Editing an antibody Fv against a deazaflavin-dependent oxidoreductase

The target was a deazaflavin-dependent oxidoreductase of the nitroreductase family, from Actinomycetes.

Target sequence: MDERIVRNQAVIEEFRANGGVVGGAYEGRDLLLLHHQGARTGASHISPLCYLPAGEALVVVAANGGRPNHPGWYHNLVARPEVEVEVGADRRSATARIAQGTERDALVQRFHQETPFFTRFADAAGREIPVVVIEPR

Starting Fv, with its heavy chain (HC) and light chain (LC) each numbered sequentially: VH: EVQLQQFGAELVKPGASVKISCKASGYDITLYAMDWVKQSHGKSLEWIGDIFLFFDTTVYNQKFKGKATLTVDKSSSTAYMELRSLTSEDTAIYYCARGGLFSLDHWGQGTSVTVSS VL: DIVMTQSPSSLSVSAGEKVTMSCKSSQSLLSKYKKISYLAWYQQKPGQPPKLLISGASTRASGVPDRFTGSGSGTDFTLTISSVQAEDLAVYYCQNIKRVPLTFGAGTKLELK

Co-folded model of the target and the binder:
């Protein structure tokens, strides 16, 4: 069994058991669970992601832990932007969009200011990190 | 209780490599970053980099890219740092430290590396 | 890189005196969303590794006496020892935890007269 799949399942279980709070590696971080479907396969996936709030929207970044390739969930959202998210104990319908231009630049700067975790991953990735705005529907 | 165990001293020749260890106990080594810090004689502290297995990431201070390599052996709960192409500039005490969101909250005792012919 | 500037480089004081030392960062360490500054303070006694004193600019680590107080936000930070004891003789370092490289200040050395 893929070690990452096992880790994600444990995070999801803890998230749901504790009203969206996950300790360990995620201690002190704000998390959501993104429900997305495979662009090629249509298979359902759940990915735990760190976010920043922006009004009623939730902003996430496709840093992929600093890896050179974009994460699978990003490609899935480009293909299928209608998603659901879990935040705290709440489950919401949402539409994902990719931030562009000056909006993207402003949100990247906000992530640098607010989440040192992002800065570490952005420095490691060596690529322009996509910024995704998850808006309530 | 969280403990990071490092072993005392390494005397090495210029041009060689050294691999120093940091054994973690009292917590799951994969759930925190492991940071490495250099302290040259009578000098301040320099951050070398960290490795965080939960996120499968390794980040280096640009100054130490190509000099240091960070790894972790999960089965033995041991972090390693390899320093290569050693010169007298590499003579220092090297600490491992557990990295959290807000601090390096636990430190090893340090390994003294001396590079001399 | 974020430059961390500590002052003074050394202090010589009598036991029981109040000591204040400064740490300034070249960029803001504040998270406005979390309302915390990503700054840590460490104490290093001779022959020992650094020991965490303060995280988040103002939160004392477990076991740290309440005579140690961290304050400040953004770019200007202060470590205060309200009544210095002999065991407090050490070098004190601040560290940027916000952005890689996670740079340290040059330290403030505290000595007893």

All structures and binding effects described here were predicted by computer, and none was measured in an experiment.

Step 1, HC Y32M + LC Y33R, left the modelled interface about as good as at the start. In CDR-L1, LC Tyr33 had hydrogen-bonded to target Asp30 and rested against target Leu52, Pro53 and Glu114. Arginine kept the Pro53 contact and formed a salt bridge with Asp30, but it lay near the like charge of target Arg110, and LC Lys34 lost its own bridge to Asp30. Gains and losses may have cancelled. Neither residue at HC position 32 made steady contact, and the starting design remained the running best.

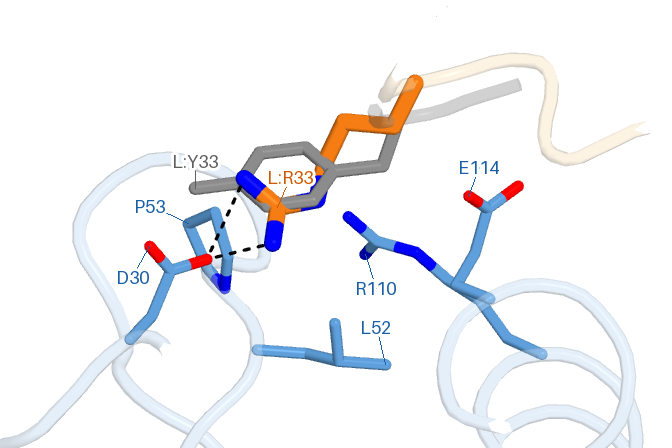
LC Y33R, with the old side chain gray, the new one orange, and target Asp30, Leu52, Pro53, Arg110 and Glu114 blue. Throughout, dashed lines are the polar contacts of just the one model drawn; only those that persist from model to model count as bonds in the text.

In step 2, LC Y38L + LC I97V underperformed in silico. LC Tyr38 had lain against target Pro116, which LC Ile97 only grazed. Aromatic rings pair well with proline, so losing the ring was a plausible cost, but the variant could not be placed reliably and neither edit was tested alone.

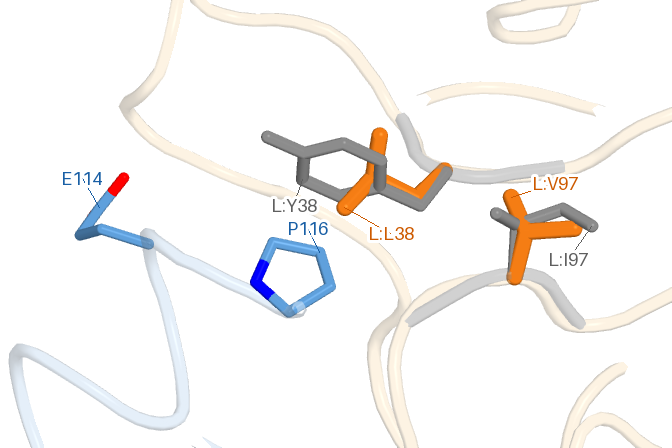
LC Y38L + LC I97V laid onto the earlier design's pose, with target Glu114 and Pro116.

Step 3, LC S31R + LC K32Y, was inferior by the score. LC Ser31 had hydrogen-bonded to both the side chain and backbone of target Glu114, which also bonded to the backbone of LC Lys32. The new geometry was uncertain, though two bulky residues may have crowded this close approach.

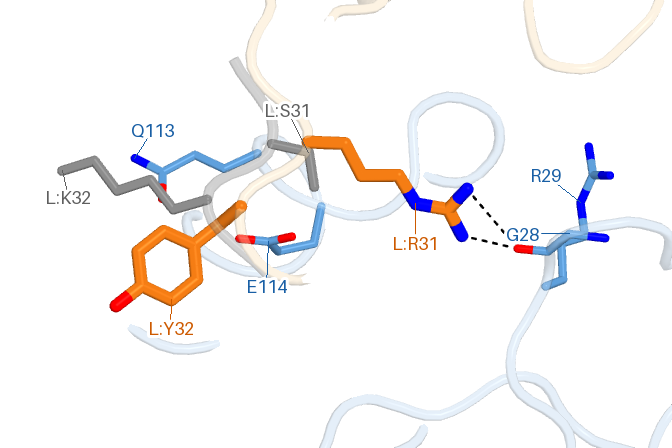
LC S31R + LC K32Y with target Gly28, Arg29, Gln113 and Glu114.

With LC K32E in step 4, the modelled interface improved, and the variant became the running best. Glutamate made the same backbone hydrogen bond to target Glu114 as lysine had, so the contacts did not explain the gain.

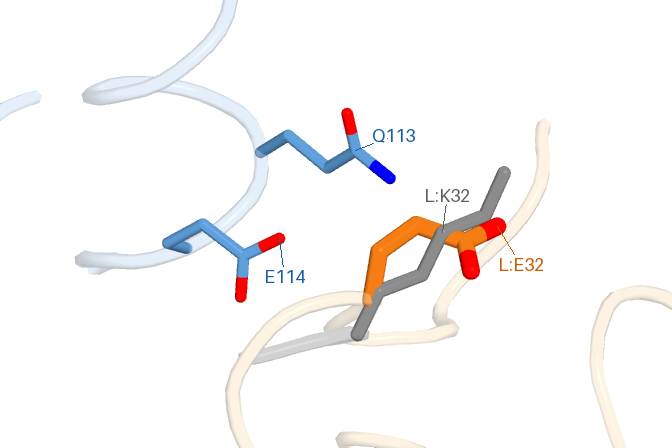
LC K32E beside target Gln113 and Glu114.

Step 5 brought LC Y33N + LC Y38R, and the modelled interface deteriorated sharply. The two tyrosines had together covered target Leu52, Pro53, Glu114 and Pro116. No dependable pose emerged, but polar replacements probably suited this largely nonpolar surface poorly.

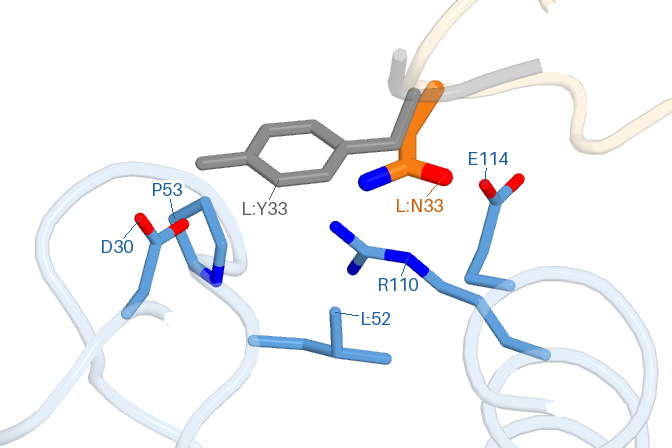
LC Y33N superimposed on the earlier design's pose, with target Asp30, Leu52, Pro53, Arg110 and Glu114.

In step 6, LC Y33R + LC I97M was about level with the running best by the score and was not kept. Arginine again exchanged tyrosine's broad packing for a salt bridge to target Asp30, while still touching target Pro53. LC Met97, like the isoleucine before it, hardly reached target Pro116.

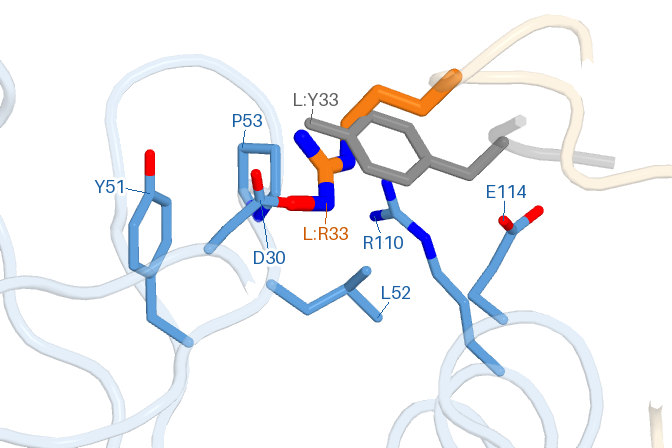
LC Y33R among target Asp30, Tyr51, Leu52, Pro53, Arg110 and Glu114.

LC Y33D, alone in step 7, underperformed by a wide margin in silico. Its contacts could not be assigned with confidence. Aspartate offers little packing surface and would have put a negative charge near target Asp30 and Glu114, a likely reason that it fared so differently from the longer, positive arginine.

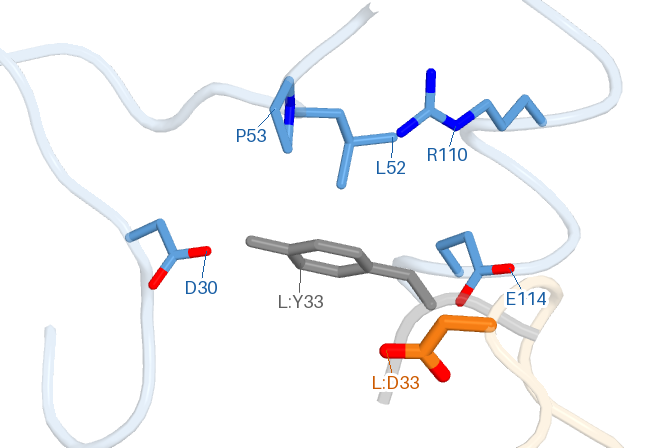
LC Y33D laid onto the earlier design's pose, with target Asp30, Leu52, Pro53, Arg110 and Glu114.

Step 8, HC F52I + LC I97V, proved inferior by the score. In the running best, HC Phe52 of CDR-H2 touched target Ala25 and Phe117, whereas LC Ile97 was marginal to the interface. That made the lost ring the likelier cause, although the paired edits and an unresolved pose left this open.

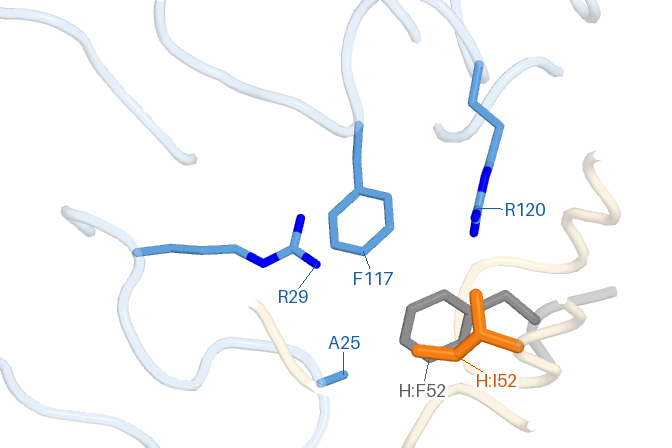
HC F52I with target Ala25, Arg29, Phe117 and Arg120.

After HC D35N + LC Y38S in step 9, the modelled interface deteriorated. HC Asp35 of CDR-H1 had only brushed target Arg120, while LC Tyr38 had covered target Pro116. With no trustworthy structure for the variant, either the missing charge or the missing ring could have been responsible.

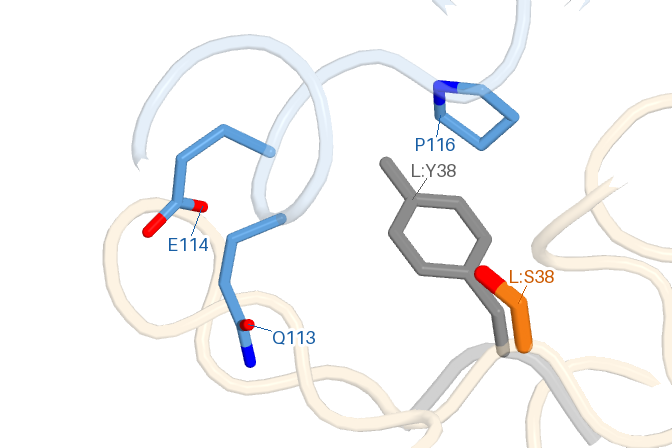
LC Y38S with target Gln113, Glu114 and Pro116.

Step 10, LC S31N, underperformed the running best in silico. Serine had hydrogen-bonded to target Glu114, and the placement of asparagine was unclear. Since asparagine can also donate hydrogen bonds, its greater size may have been the difficulty, consistent with the arginine in step 3.

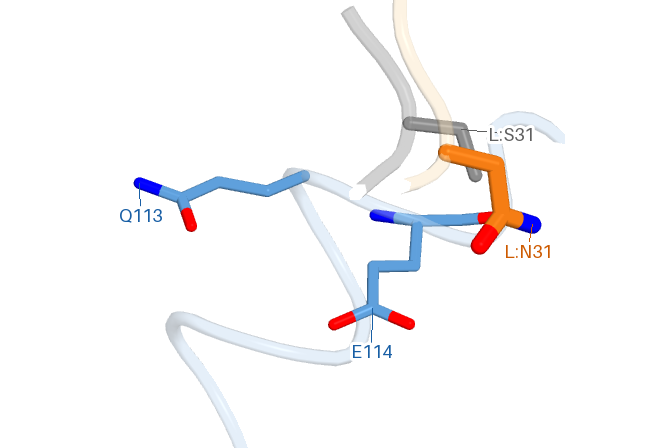
LC S31N beside target Gln113 and Glu114.

HC F52M, in step 11, was inferior by the score. Methionine is hydrophobic but flexible, and it lacks the flat ring that had met target Ala25 and Phe117. Although the variant's pose was uncertain, this single edit suggested that the site favored phenylalanine's shape as well as its hydrophobicity.

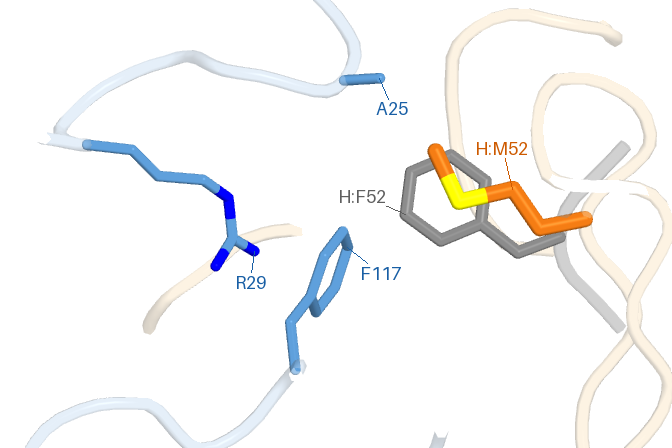
HC F52M with target Ala25, Arg29 and Phe117.

Step 12 reversed a charge in CDR-L3 with LC R99E, and the modelled interface deteriorated. Arginine had leaned on target His112 and hydrogen-bonded to its side chain and backbone. Glutamate is shorter and its side chain cannot donate such bonds, a plausible explanation that no reliable pose was available to support.

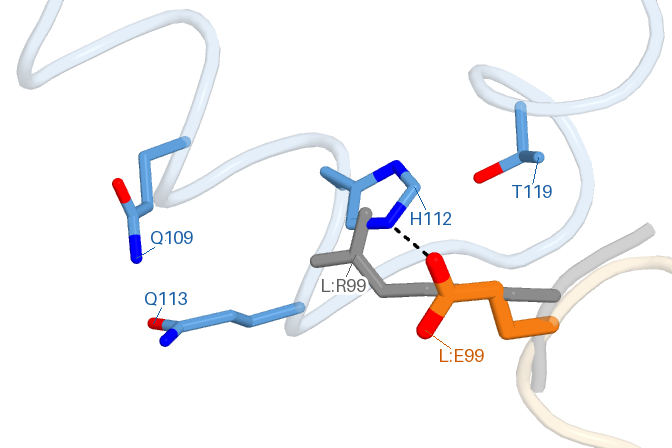
LC R99E with target Gln109, His112, Gln113 and Thr119.

In step 13, HC F55Y + LC K98F underperformed in silico. HC Phe55 had nestled among target Ala25, Tyr26, Phe117 and Phe121, and LC Lys98 had hydrogen-bonded to the backbone of target Gln113. A hydroxyl in that hydrophobic cluster or the loss of that bond might have hurt, but the predicted complex was too uncertain to tell.

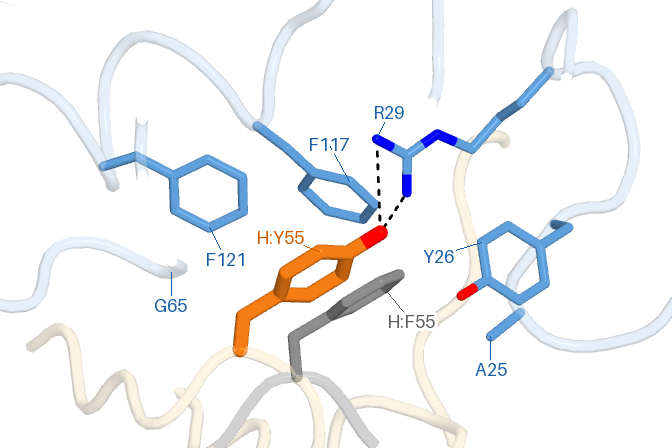
HC F55Y among target Ala25, Tyr26, Arg29, Gly65, Phe117 and Phe121.

Step 14, LC S31A + LC K98Y, was far superior by the score and became the running best. LC Ala31 packed against target Glu114 in place of serine's hydrogen bond. LC Tyr98 preserved lysine's contacts with target Gln113, including the bond to its backbone, and also reached target Pro116. Unlike phenylalanine, tyrosine offers both a ring and a side-chain donor, which may have suited this spot, although neither edit could be credited separately.

Elsewhere, HC Leu31, HC Tyr32 and LC Lys34 gained hydrogen bonds to target Ala25, Glu27 and Glu114, respectively. LC Tyr33 lost its bond to target Asp30, and LC Arg99 its packing against target His112.

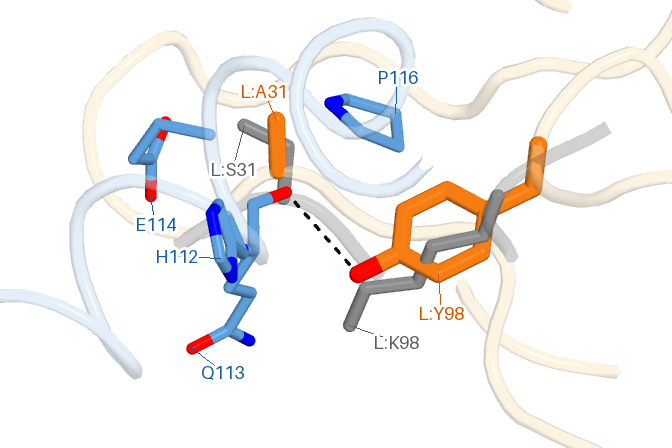
LC S31A + LC K98Y with target His112, Gln113, Glu114 and Pro116.

With HC F54W + LC Y38H in step 15, the modelled interface deteriorated greatly. HC Trp54 kept phenylalanine's packing against target Arg7, Ala25 and Tyr26, reached target Val11 and hydrogen-bonded to Tyr26, but lost a backbone bond to Arg7. LC His38 still touched target Pro116, yet lacked the bond that tyrosine made to the backbone of target Glu114 in the running best. LC Lys34 also lost its bond to Glu114, and LC Arg99 traded contact with target Thr119 for a bond to the backbone of target His112. The added contacts apparently could not make up for those lost, though the two edits could not be disentangled.

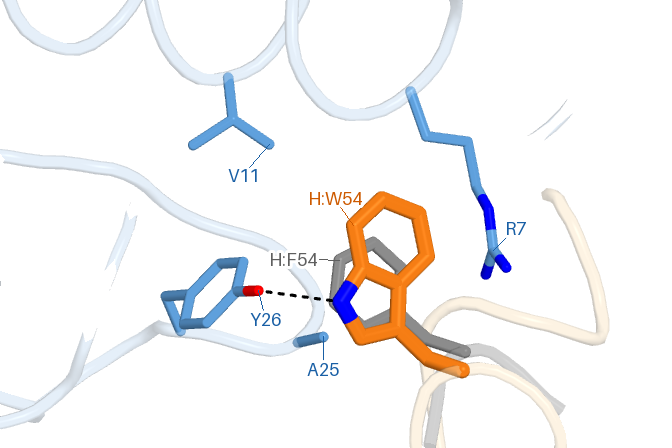
HC F54W with target Arg7, Val11, Ala25 and Tyr26.

In step 16, HC L53Y + LC Y33L outperformed the running best in silico and replaced it. HC position 53 stayed peripheral, grazing target Glu3 instead of target Arg7. LC Leu33 retained the packing and backbone hydrogen bond with target Glu114 but no longer touched target Pro53, and HC Leu101 lost contact with target Arg29. These changes did not account for the gain, but they suggested that a ring was dispensable at LC position 33.

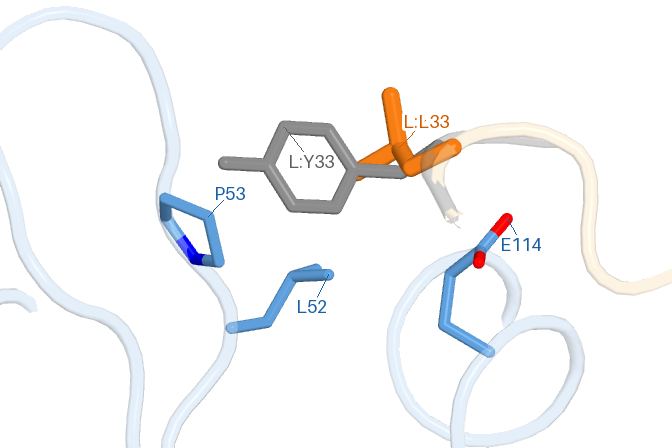
LC Y33L with target Leu52, Pro53 and Glu114.

The best design overall carried HC L53Y + LC S31A + LC K32E + LC Y33L + LC K98Y. It was far superior to the start by the score, and its interface was predicted with confidence.

Final sequence: VH: EVQLQQFGAELVKPGASVKISCKASGYDITLYAMDWVKQSHGKSLEWIGDIFYFFDTTVYNQKFKGKATLTVDKSSSTAYMELRSLTSEDTAIYYCARGGLFSLDHWGQGTSVTVSS VL: DIVMTQSPSSLSVSAGEKVTMSCKSSQSLLAELKKISYLAWYQQKPGQPPKLLISGASTRASGVPDRFTGSGSGTDFTLTISSVQAEDLAVYYCQNIYRVPLTFGAGTKLELK

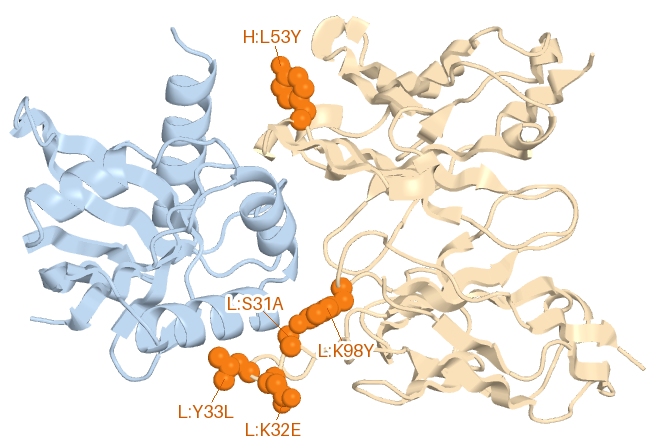
The whole final complex, with the target pale blue, the binder pale orange and the side chains that differ from the start as orange spheres.

On the heavy chain, the predictions favored keeping the aromatic core of CDR-H2, with HC Phe52, Phe54 and Phe55 over target Ala25, Tyr26 and Phe117. Every variant that altered one of them underperformed, though only Phe52 was tested alone. Around them, HC Asp50, Asp56 and Lys74 formed salt bridges with target Arg120, Arg67 and Glu3, respectively, and were never edited.

On the light chain, the predictions favored a close fit around target Gln113, Glu114 and Pro116. That meant a small residue such as LC Ala31, backbone hydrogen bonds from LC Glu32, Leu33 and Lys34, the rings of LC Tyr38 and Tyr98 against the proline, and LC Arg99 alongside. Single edits argued against asparagine, and perhaps bulk generally, at LC position 31, and against acidic residues at LC positions 33 and 99. Replacing LC Tyr38 also looked best avoided, although it was only ever changed together with another residue.